# Reading an antibody interface on NrdH-redoxin

The binder covers a largely helical surface of NrdH-redoxin from Bacillaceae, where a hydrophobic patch lies beside a polar, asparagine-bearing turn and the target's two termini. All structures and binding effects here are predicted by computation; none was measured.

Target: MKKEVIIYTTTLCSVCAMVKTFFTNLNIPFQEVNIDFNPLAMVKLVSKTFRLTVPQTNINGEWVFGFNPGLMLEKWNALIK

Starting antibody Fv: VH: QVQLQQSDAELVKPGASVKISCKASGYTFTNYVMHWVKQKPEQGLEWIGYIFVAVGFTKYNEKFKGKATLTADKSSSTAYMQLNSLTSEDSAVYFCKMNALDYWGQGTTLTVSS VL: DIVMTQSQKFMSTSLGNRVSVTCKASQNIQSYLAWFQQKPGQSPKTLIYSASSRHSGVPDRFTGSGSGTDFTLTINNVQSEDLAEYFCQQHYDNNYTFGGGTKLEIK

Predicted structure:
Amino acid sequence: MKKEVIIYTTTLCSVCAMVKTFFTNLNIPFQEVNIDFNPLAMVKLVSKTFRLTVPQTNINGEWVFGFNPGLMLEKWNALIK
Amino acid sequence: QVQLQQSDAELVKPGASVKISCKASGYTFTNYVMHWVKQKPEQGLEWIGYIFVAVGFTKYNEKFKGKATLTADKSSSTAYMQLNSLTSEDSAVYFCKMNALDYWGQGTTLTVSS
Amino acid sequence: DIVMTQSQKFMSTSLGNRVSVTCKASQNIQSYLAWFQQKPGQSPKTLIYSASSRHSGVPDRFTGSGSGTDFTLTINNVQSEDLAEYFCQQHYDNNYTFGGGTKLEIK
Repeated sequence: MKKEVIIYTTTLCSVCAMVKTFFTNLNIPFQEVNIDFNPLAMVKLVSKTFRLTVPQTNINGEWVFGFNPGLMLEKWNALIK
Repeated sequence: QVQLQQSDAELVKPGASVKISCKASGYTFTNYVMHWVKQKPEQGLEWIGYIFVAVGFTKYNEKFKGKATLTADKSSSTAYMQLNSLTSEDSAVYFCKMNALDYWGQGTTLTVSS
Repeated sequence: DIVMTQSQKFMSTSLGNRVSVTCKASQNIQSYLAWFQQKPGQSPKTLIYSASSRHSGVPDRFTGSGSGTDFTLTINNVQSEDLAEYFCQQHYDNNYTFGGGTKLEIK
């Protein structure tokens, strides 16, 4: 199973930019899903996490909310079965 | 014109501490991560750790926990690495590195003499 | 720690030739591998990240390939300025470990 990072964002989200910059500077690739114009993605996100705020980051299937670099790296480094 | 200017070579005694500086210019210092790397003569490179300057978040190679302490001064755009309890094994060239645009400092040679 | 092994410590070649530098990881690191070049008396610089992505300003005669555990840096049309030591580094687990290096000599 491949490592994967998906960051759910909105257009004018400074905390989202901080998360993206952090991963970029650590050579951690990610996909960005901007939910401003993607109502299916927004509904799917809320149905899984029950949260309306961004950023929400899925790292190898685990959720991290907001900017939490220690937890983000813990999930990135976790064993993938 | 990004530049990382490191402090001068150091000659120190065993058991002492040293603080190596890395002054950044030509980019927004707070937006980036500063890495530190050790290179011993005739040996490879070792990653020491990094600091994400905006929030002061640090991550260390386990081998260097307790040995190295990484800090940054936003007002002077300067990153620092303090090395404690020096031994001859700490004699090396130390580099700072801004990873996003692949800029390296010129290196700081540390010699720990008995 | 993930151990990165470069089995060839020294390589020698001639101008214009093609040379391949190899690197092996102690576990599957997918494609999270970088290559660095360090010329004599200089700081290292990044050539390749993510196994095959060239860093800005790197000539396209440098190519990276491989995934999993076995990786190759290929230098086509070797130039005199390619006299350097080449290091691989994994960036899989945020605990960046380097290979031991391969020194390229140009005769």

Numbering is sequential along each chain, not by an antibody scheme. Binder residues are marked heavy-chain or light-chain; all others belong to the target. Each step tests paired replacements against the incumbent, the best design so far, so neither replacement can take sole credit or blame.

## The central turn and its flanks

Step 1. What do heavy-chain Ala100Gly and light-chain Asn94Glu do?

Result: Predicted affinity decreases, and the starting design remains the incumbent. Heavy-chain Ala100 grazes Asn25, while light-chain Asn94 rests against Leu73. The variant cannot be placed reliably, but a charge beside that leucine may be unfavorable.

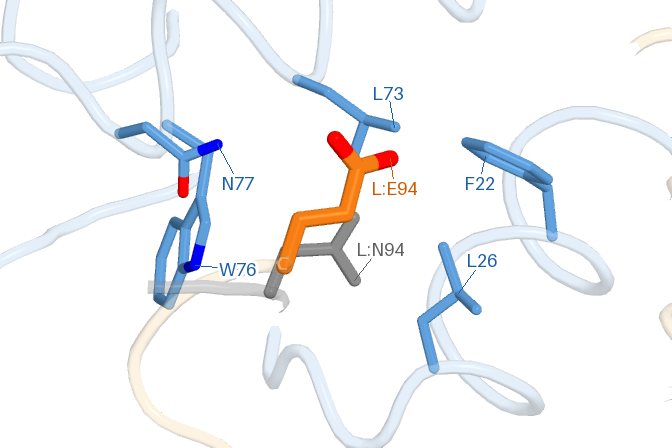
Light-chain Asn94Glu is overlaid on the incumbent's pose near Leu73 and Asn77, with the old side chain gray, the new one orange and target residues blue. Dashes in these pictures mark polar contacts in a single prediction; a bond that most other predictions lack is treated as absent in the text.

Step 2. How do heavy-chain Asn99Asp and light-chain His91Tyr fare?

Result: The variant is predicted to bind more weakly and is dropped. Heavy-chain Asn99 hydrogen-bonds to Asn27 and the Asn25 backbone, and light-chain His91 to the Asn27 backbone. The new arrangement is uncertain, though aspartate lacks asparagine's hydrogen-bond donor, which may matter here.

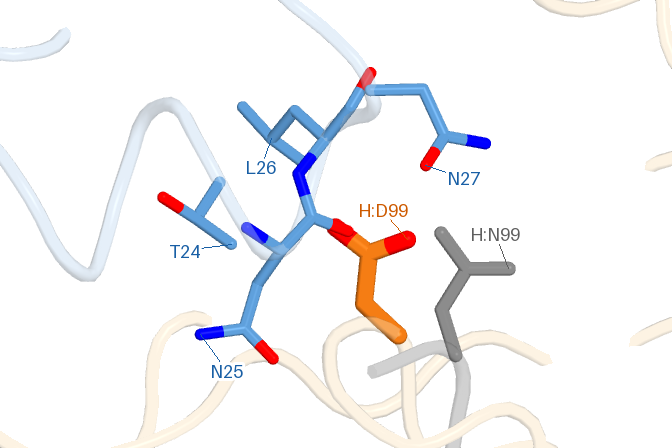
Heavy-chain Asn99Asp is overlaid on the incumbent's pose beside Asn25 and Asn27.

Step 3. What follows from heavy-chain Phe57Tyr with light-chain Tyr96Phe?

Result: Predicted affinity decreases, so neither is kept. Heavy-chain Phe57 lies against Phe22, Pro69, Gly70 and Leu73, and light-chain Tyr96 hydrogen-bonds to the Leu26 backbone. No dependable pose emerges, but adding a hydroxyl in nonpolar surroundings and removing a bonded one could both be costly.

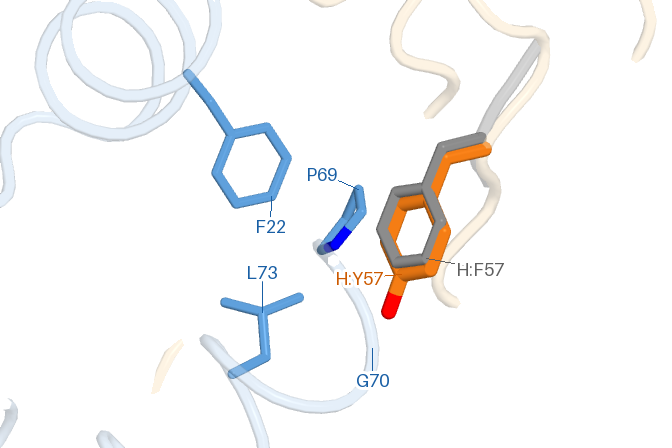
Heavy-chain Phe57Tyr is shown with Phe22, Pro69, Gly70 and Leu73.

Step 4. What if heavy-chain Phe57Tyr accompanies heavy-chain Val55Thr?

Result: This pair is also predicted to bind more weakly and is discarded. Heavy-chain Val55 touches Phe67, so both replacements bring hydroxyls to the hydrophobic patch. Burying them may cost favorable contacts with water, although the variant's placement is unresolved.

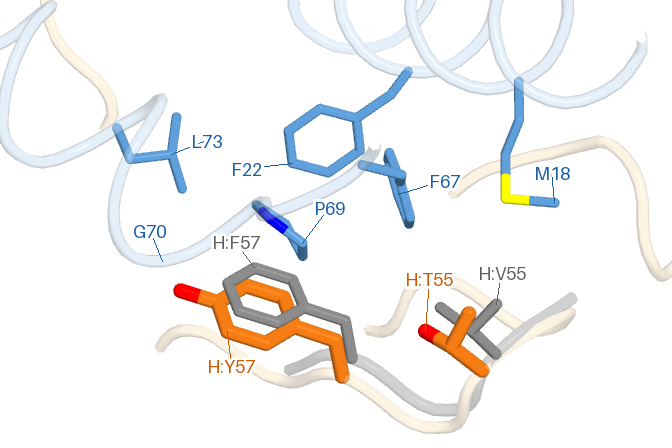
Heavy-chain Phe57Tyr and Val55Thr are overlaid on the incumbent's pose near Phe22, Phe67 and Leu73.

Step 5. What happens with heavy-chain Tyr32Trp and Asn99Arg?

Result: Predicted affinity increases, making this the incumbent. Heavy-chain Arg99 gives up the bond to the Asn25 backbone, but lies along Asn25 and Asn27 and still hydrogen-bonds to Asn27. Heavy-chain His35 now bonds to that backbone, and heavy-chain Asn31 meets Thr21. Heavy-chain Trp32 makes no lasting contact where tyrosine brushed Asn25, so arginine's reach is the likelier contributor.

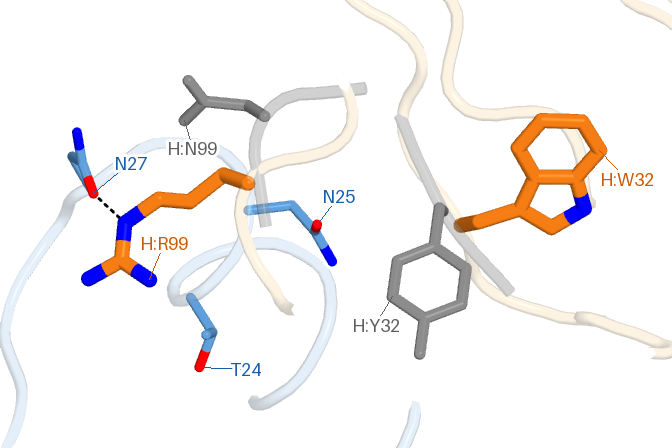
Heavy-chain Asn99Arg and Tyr32Trp are shown with Thr24, Asn25 and Asn27.

## The CDR1 loops and the interface center

Step 6. How do heavy-chain Asn31Ser and light-chain Tyr32Phe compare?

Result: Predicted affinity is essentially unchanged, and the incumbent stays. The shorter serine hardly reaches Met18 and Thr21, which asparagine packed against. Light-chain Phe32 still covers Lys3, Pro29 and Trp76 but loses the bond to the Lys3 backbone, suggesting that this bond is dispensable.

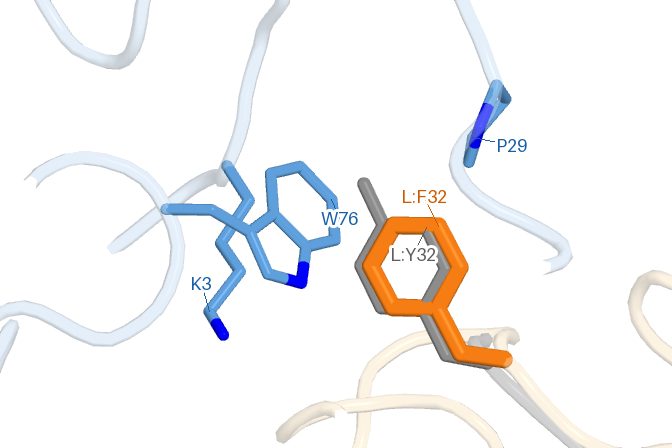
Light-chain Tyr32Phe is shown with Lys3, Pro29 and Trp76.

Step 7. What do heavy-chain Arg99His and light-chain Asn94Gln bring?

Result: Predicted affinity decreases sharply, and both are rejected. With no trustworthy pose, the cause is open. Histidine may not reproduce arginine's contacts with Asn25 and Asn27, while glutamine, like glutamate earlier, may be too long beside Leu73.

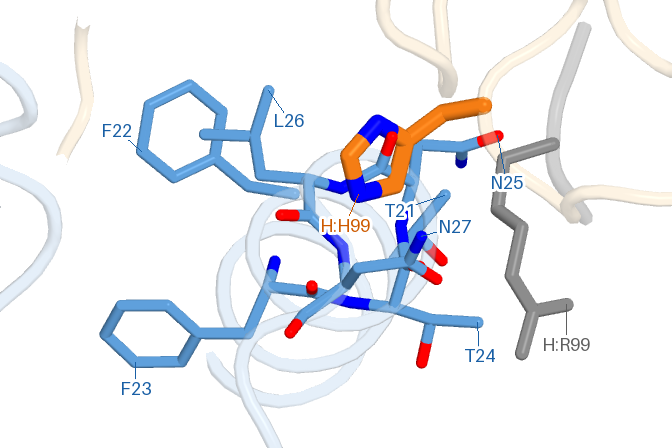
Heavy-chain Arg99His is overlaid on the incumbent's pose near Asn25, Leu26 and Asn27.

Step 8. What is the effect of heavy-chain Phe52Val and Phe57Ala?

Result: The design is predicted to bind much more weakly and is set aside. Heavy-chain Phe52 covers Met18, Phe22 and Phe67, while heavy-chain Phe57 extends that cover to Leu73. Shrinking both probably leaves the patch poorly filled, though the modelled placement is unreliable.

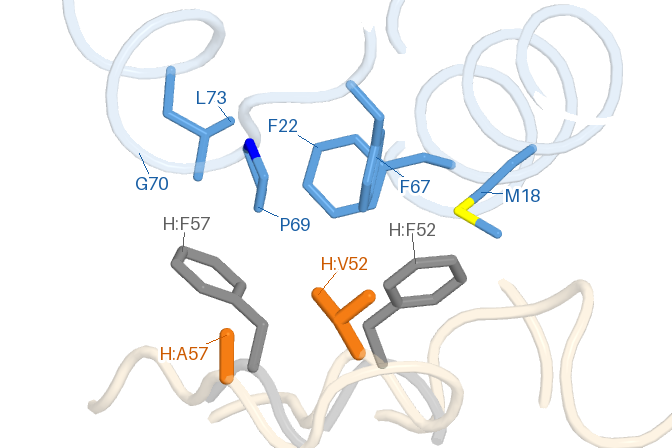
Heavy-chain Phe52Val and Phe57Ala are overlaid on the incumbent's pose near Met18, Phe22, Phe67 and Leu73.

Step 9. Where do heavy-chain His35Met and light-chain Tyr96Phe lead?

Result: Predicted affinity decreases steeply, leaving the incumbent in place. The original side chains hydrogen-bond to the backbones of Asn25 and Leu26, respectively. No clear pose is found, but both replacements remove the bonding groups, which could leave the turn's backbone without partners.

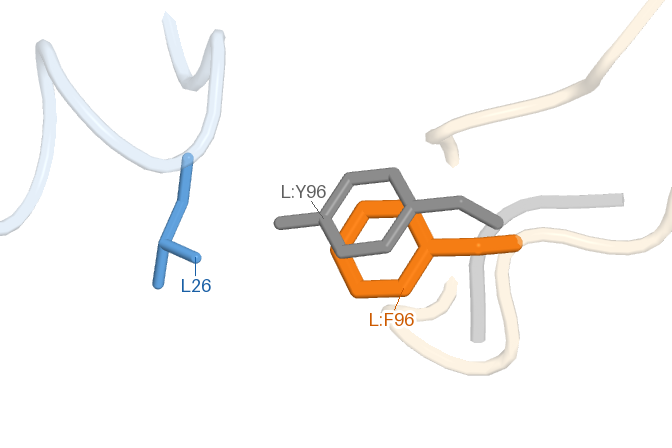
Light-chain Tyr96Phe is shown beside Leu26.

## The helical face and the terminal edge

Step 10. What comes of heavy-chain Tyr50Phe with light-chain Asn94Thr?

Result: The variant is predicted to bind much more tightly and becomes the incumbent. Without its hydroxyl, heavy-chain residue 50 extends its packing from Leu26 to Phe22 and Leu73. Light-chain Thr94 trades contact with Leu73 for hydrogen bonds to Asn77 through both backbone and side chain. These gains apparently outweigh the lost bonds from heavy-chain His35 to Asn25 and heavy-chain Arg99 to Asn27.

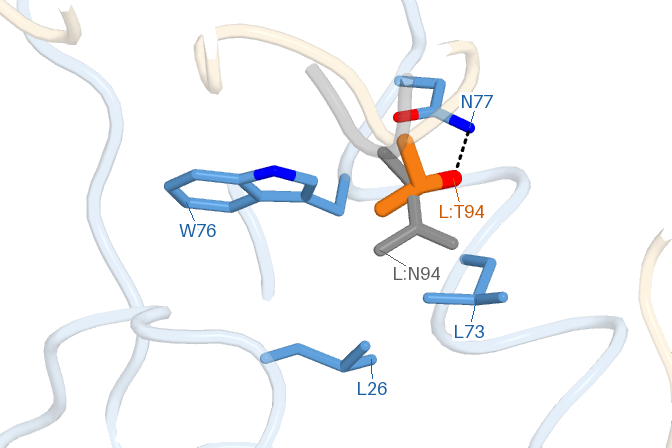
Light-chain Asn94Thr is shown with Leu73, Trp76 and Asn77.

Step 11. How does heavy-chain Phe52Leu perform with light-chain Tyr32Ser?

Result: Predicted affinity decreases greatly, so neither is retained. Leucine keeps Phe22 and Phe67 and reaches Pro69, but loses Met18, while heavy-chain Phe50 and Val55 also lose contacts with the patch. Serine seems too short to cover Pro29 and Trp76 as tyrosine did.

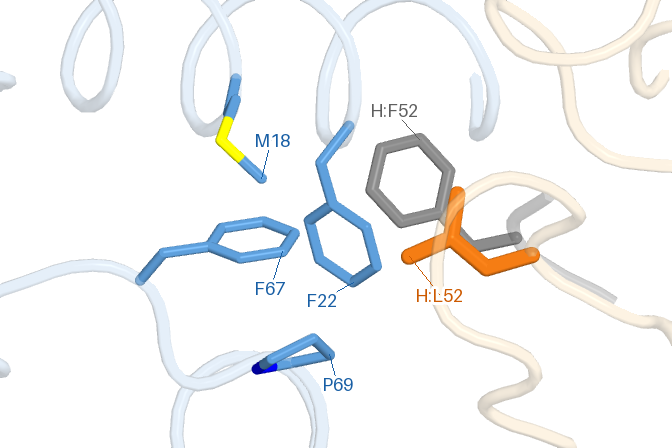
Heavy-chain Phe52Leu is shown with Met18, Phe22, Phe67 and Pro69.

Step 12. What about light-chain Tyr92His and Tyr96Arg?

Result: The pair is predicted to bind far more weakly and is dropped. Histidine keeps the packing on Lys3 and the backbone bond to Trp76, but loses the backbone bond to Lys3. Arginine bonds to the Leu26 backbone, where the incumbent's tyrosine now makes only marginal contact. These contacts do not explain so large a decrease.

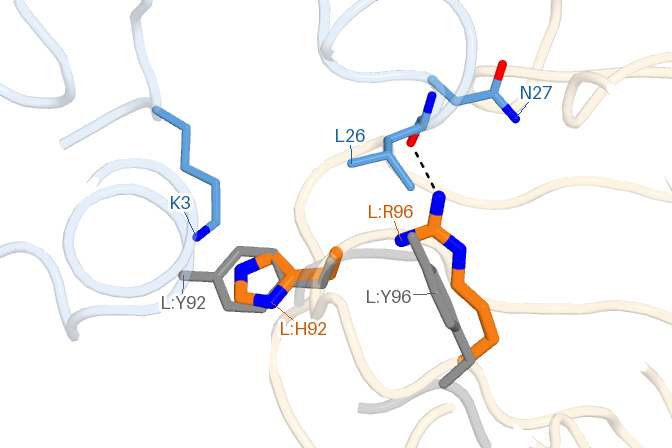
Light-chain Tyr92His and Tyr96Arg are shown with Lys3, Leu26 and Asn27.

Step 13. What follows from heavy-chain Asn31Asp and Trp32Tyr?

Result: Predicted affinity increases, and this becomes the incumbent. Both old residues only skimmed Asn25. Now the restored tyrosine packs against it, and the backbones of heavy-chain Asp31 and Val33 hydrogen-bond to it. The benefit may therefore come from how the loop sits rather than from aspartate's charge.

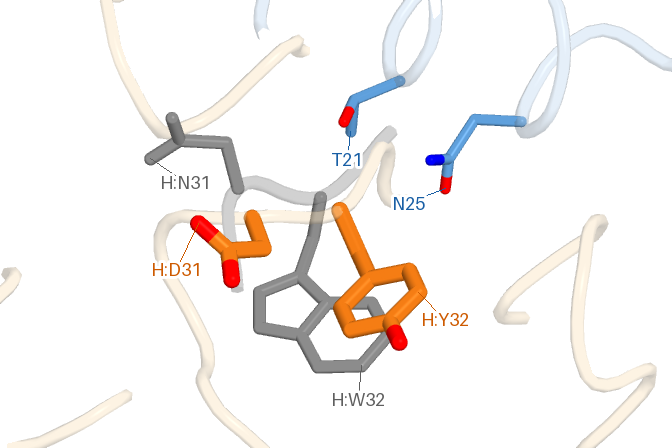
Heavy-chain Asn31Asp and Trp32Tyr are shown with Thr21 and Asn25.

Step 14. What do heavy-chain Val55Ile and light-chain Tyr32Arg change?

Result: Predicted affinity holds about steady, and the incumbent remains. Isoleucine meets Phe67 as valine did, and heavy-chain Arg99 gains a bond to the Thr24 backbone. Light-chain Arg32 preserves the packing on Pro29 and Trp76, suggesting that a long side chain can stand in for the ring.

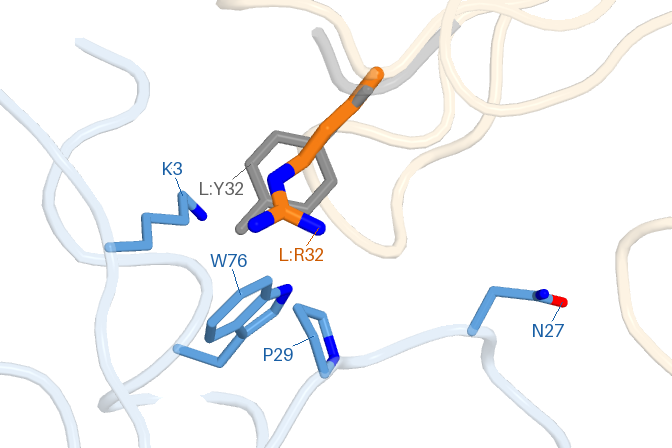
Light-chain Tyr32Arg is shown with Lys3, Pro29 and Trp76.

Step 15. How do heavy-chain Phe52Trp and light-chain Tyr32Asn fare?

Result: The variant is predicted to bind much more weakly and is discarded. Tryptophan keeps Phe22 and Phe67 but exchanges Met18 for Thr21. Its bulk may disturb its neighbors, since heavy-chain Val33, Phe50 and Arg99 all lose contacts. Asparagine, like serine, fails to hold Pro29 and Trp76.

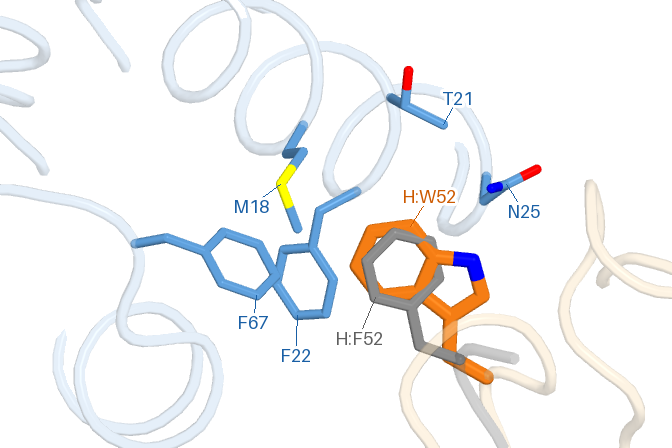
Heavy-chain Phe52Trp is shown with Met18, Thr21, Phe22 and Phe67.

Step 16. What happens with heavy-chain Phe57Leu and light-chain Tyr32Met?

Result: Predicted affinity is about the same, so the incumbent stands. Methionine maintains contact with Pro29 and Trp76. Leucine retains only Pro69 among the ring's partners, but heavy-chain Val33 now reaches Phe22 and heavy-chain His35 bonds to the Asn25 backbone, which may compensate.

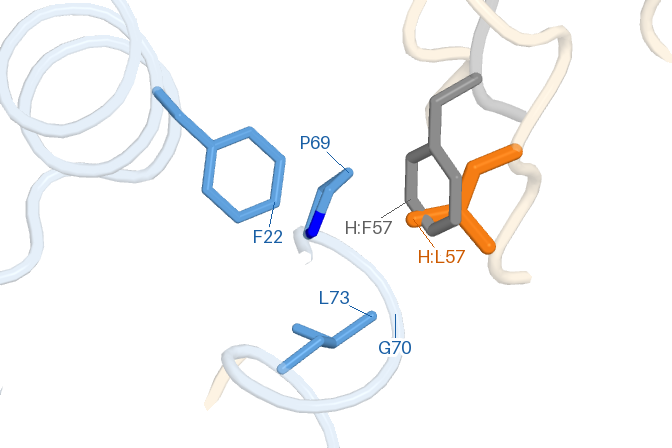
Heavy-chain Phe57Leu is shown with Phe22, Pro69, Gly70 and Leu73.

## The whole interface

The best design comes from step 13 and is predicted to bind much more tightly than the start, with a confidently modelled interface. It carries heavy-chain Asn31Asp, Tyr50Phe and Asn99Arg, plus light-chain Asn94Thr.

Final design: VH: QVQLQQSDAELVKPGASVKISCKASGYTFTDYVMHWVKQKPEQGLEWIGFIFVAVGFTKYNEKFKGKATLTADKSSSTAYMQLNSLTSEDSAVYFCKMRALDYWGQGTTLTVSS VL: DIVMTQSQKFMSTSLGNRVSVTCKASQNIQSYLAWFQQKPGQSPKTLIYSASSRHSGVPDRFTGSGSGTDFTLTINNVQSEDLAEYFCQQHYDTNYTFGGGTKLEIK

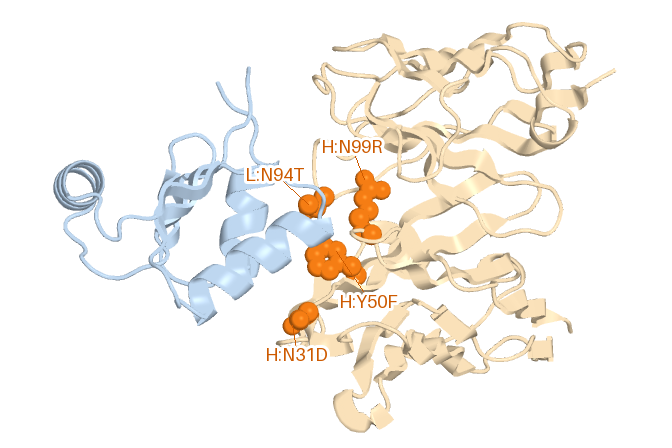
The final complex shows the target in pale blue, the binder in pale orange and side chains that differ from the start as orange spheres.

Over the patch formed by Met18, Phe22, Leu26, Phe67, Pro69 and Leu73, the predictions favor nonpolar side chains: phenylalanine at heavy-chain 50 and 52, valine or isoleucine at 55, and phenylalanine or possibly leucine at 57.

Around Asn25, they favor heavy-chain Arg99 and Tyr32, with backbone hydrogen bonds from heavy-chain Asp31 and Val33. Asn77 is suited by a short polar partner, light-chain Thr94. Pro29 and Trp76 accept an aromatic or long side chain at light-chain 32, while light-chain Tyr92 bonds through its backbone to Lys3 and Trp76.

The predictions argue against adding hydroxyls over the patch, resizing heavy-chain Phe52, or placing aspartate or histidine at heavy-chain 99. On the light chain, they disfavor short side chains at 32, longer ones at 94 and replacing Tyr96. Each preference is inferred from paired replacements and remains tentative.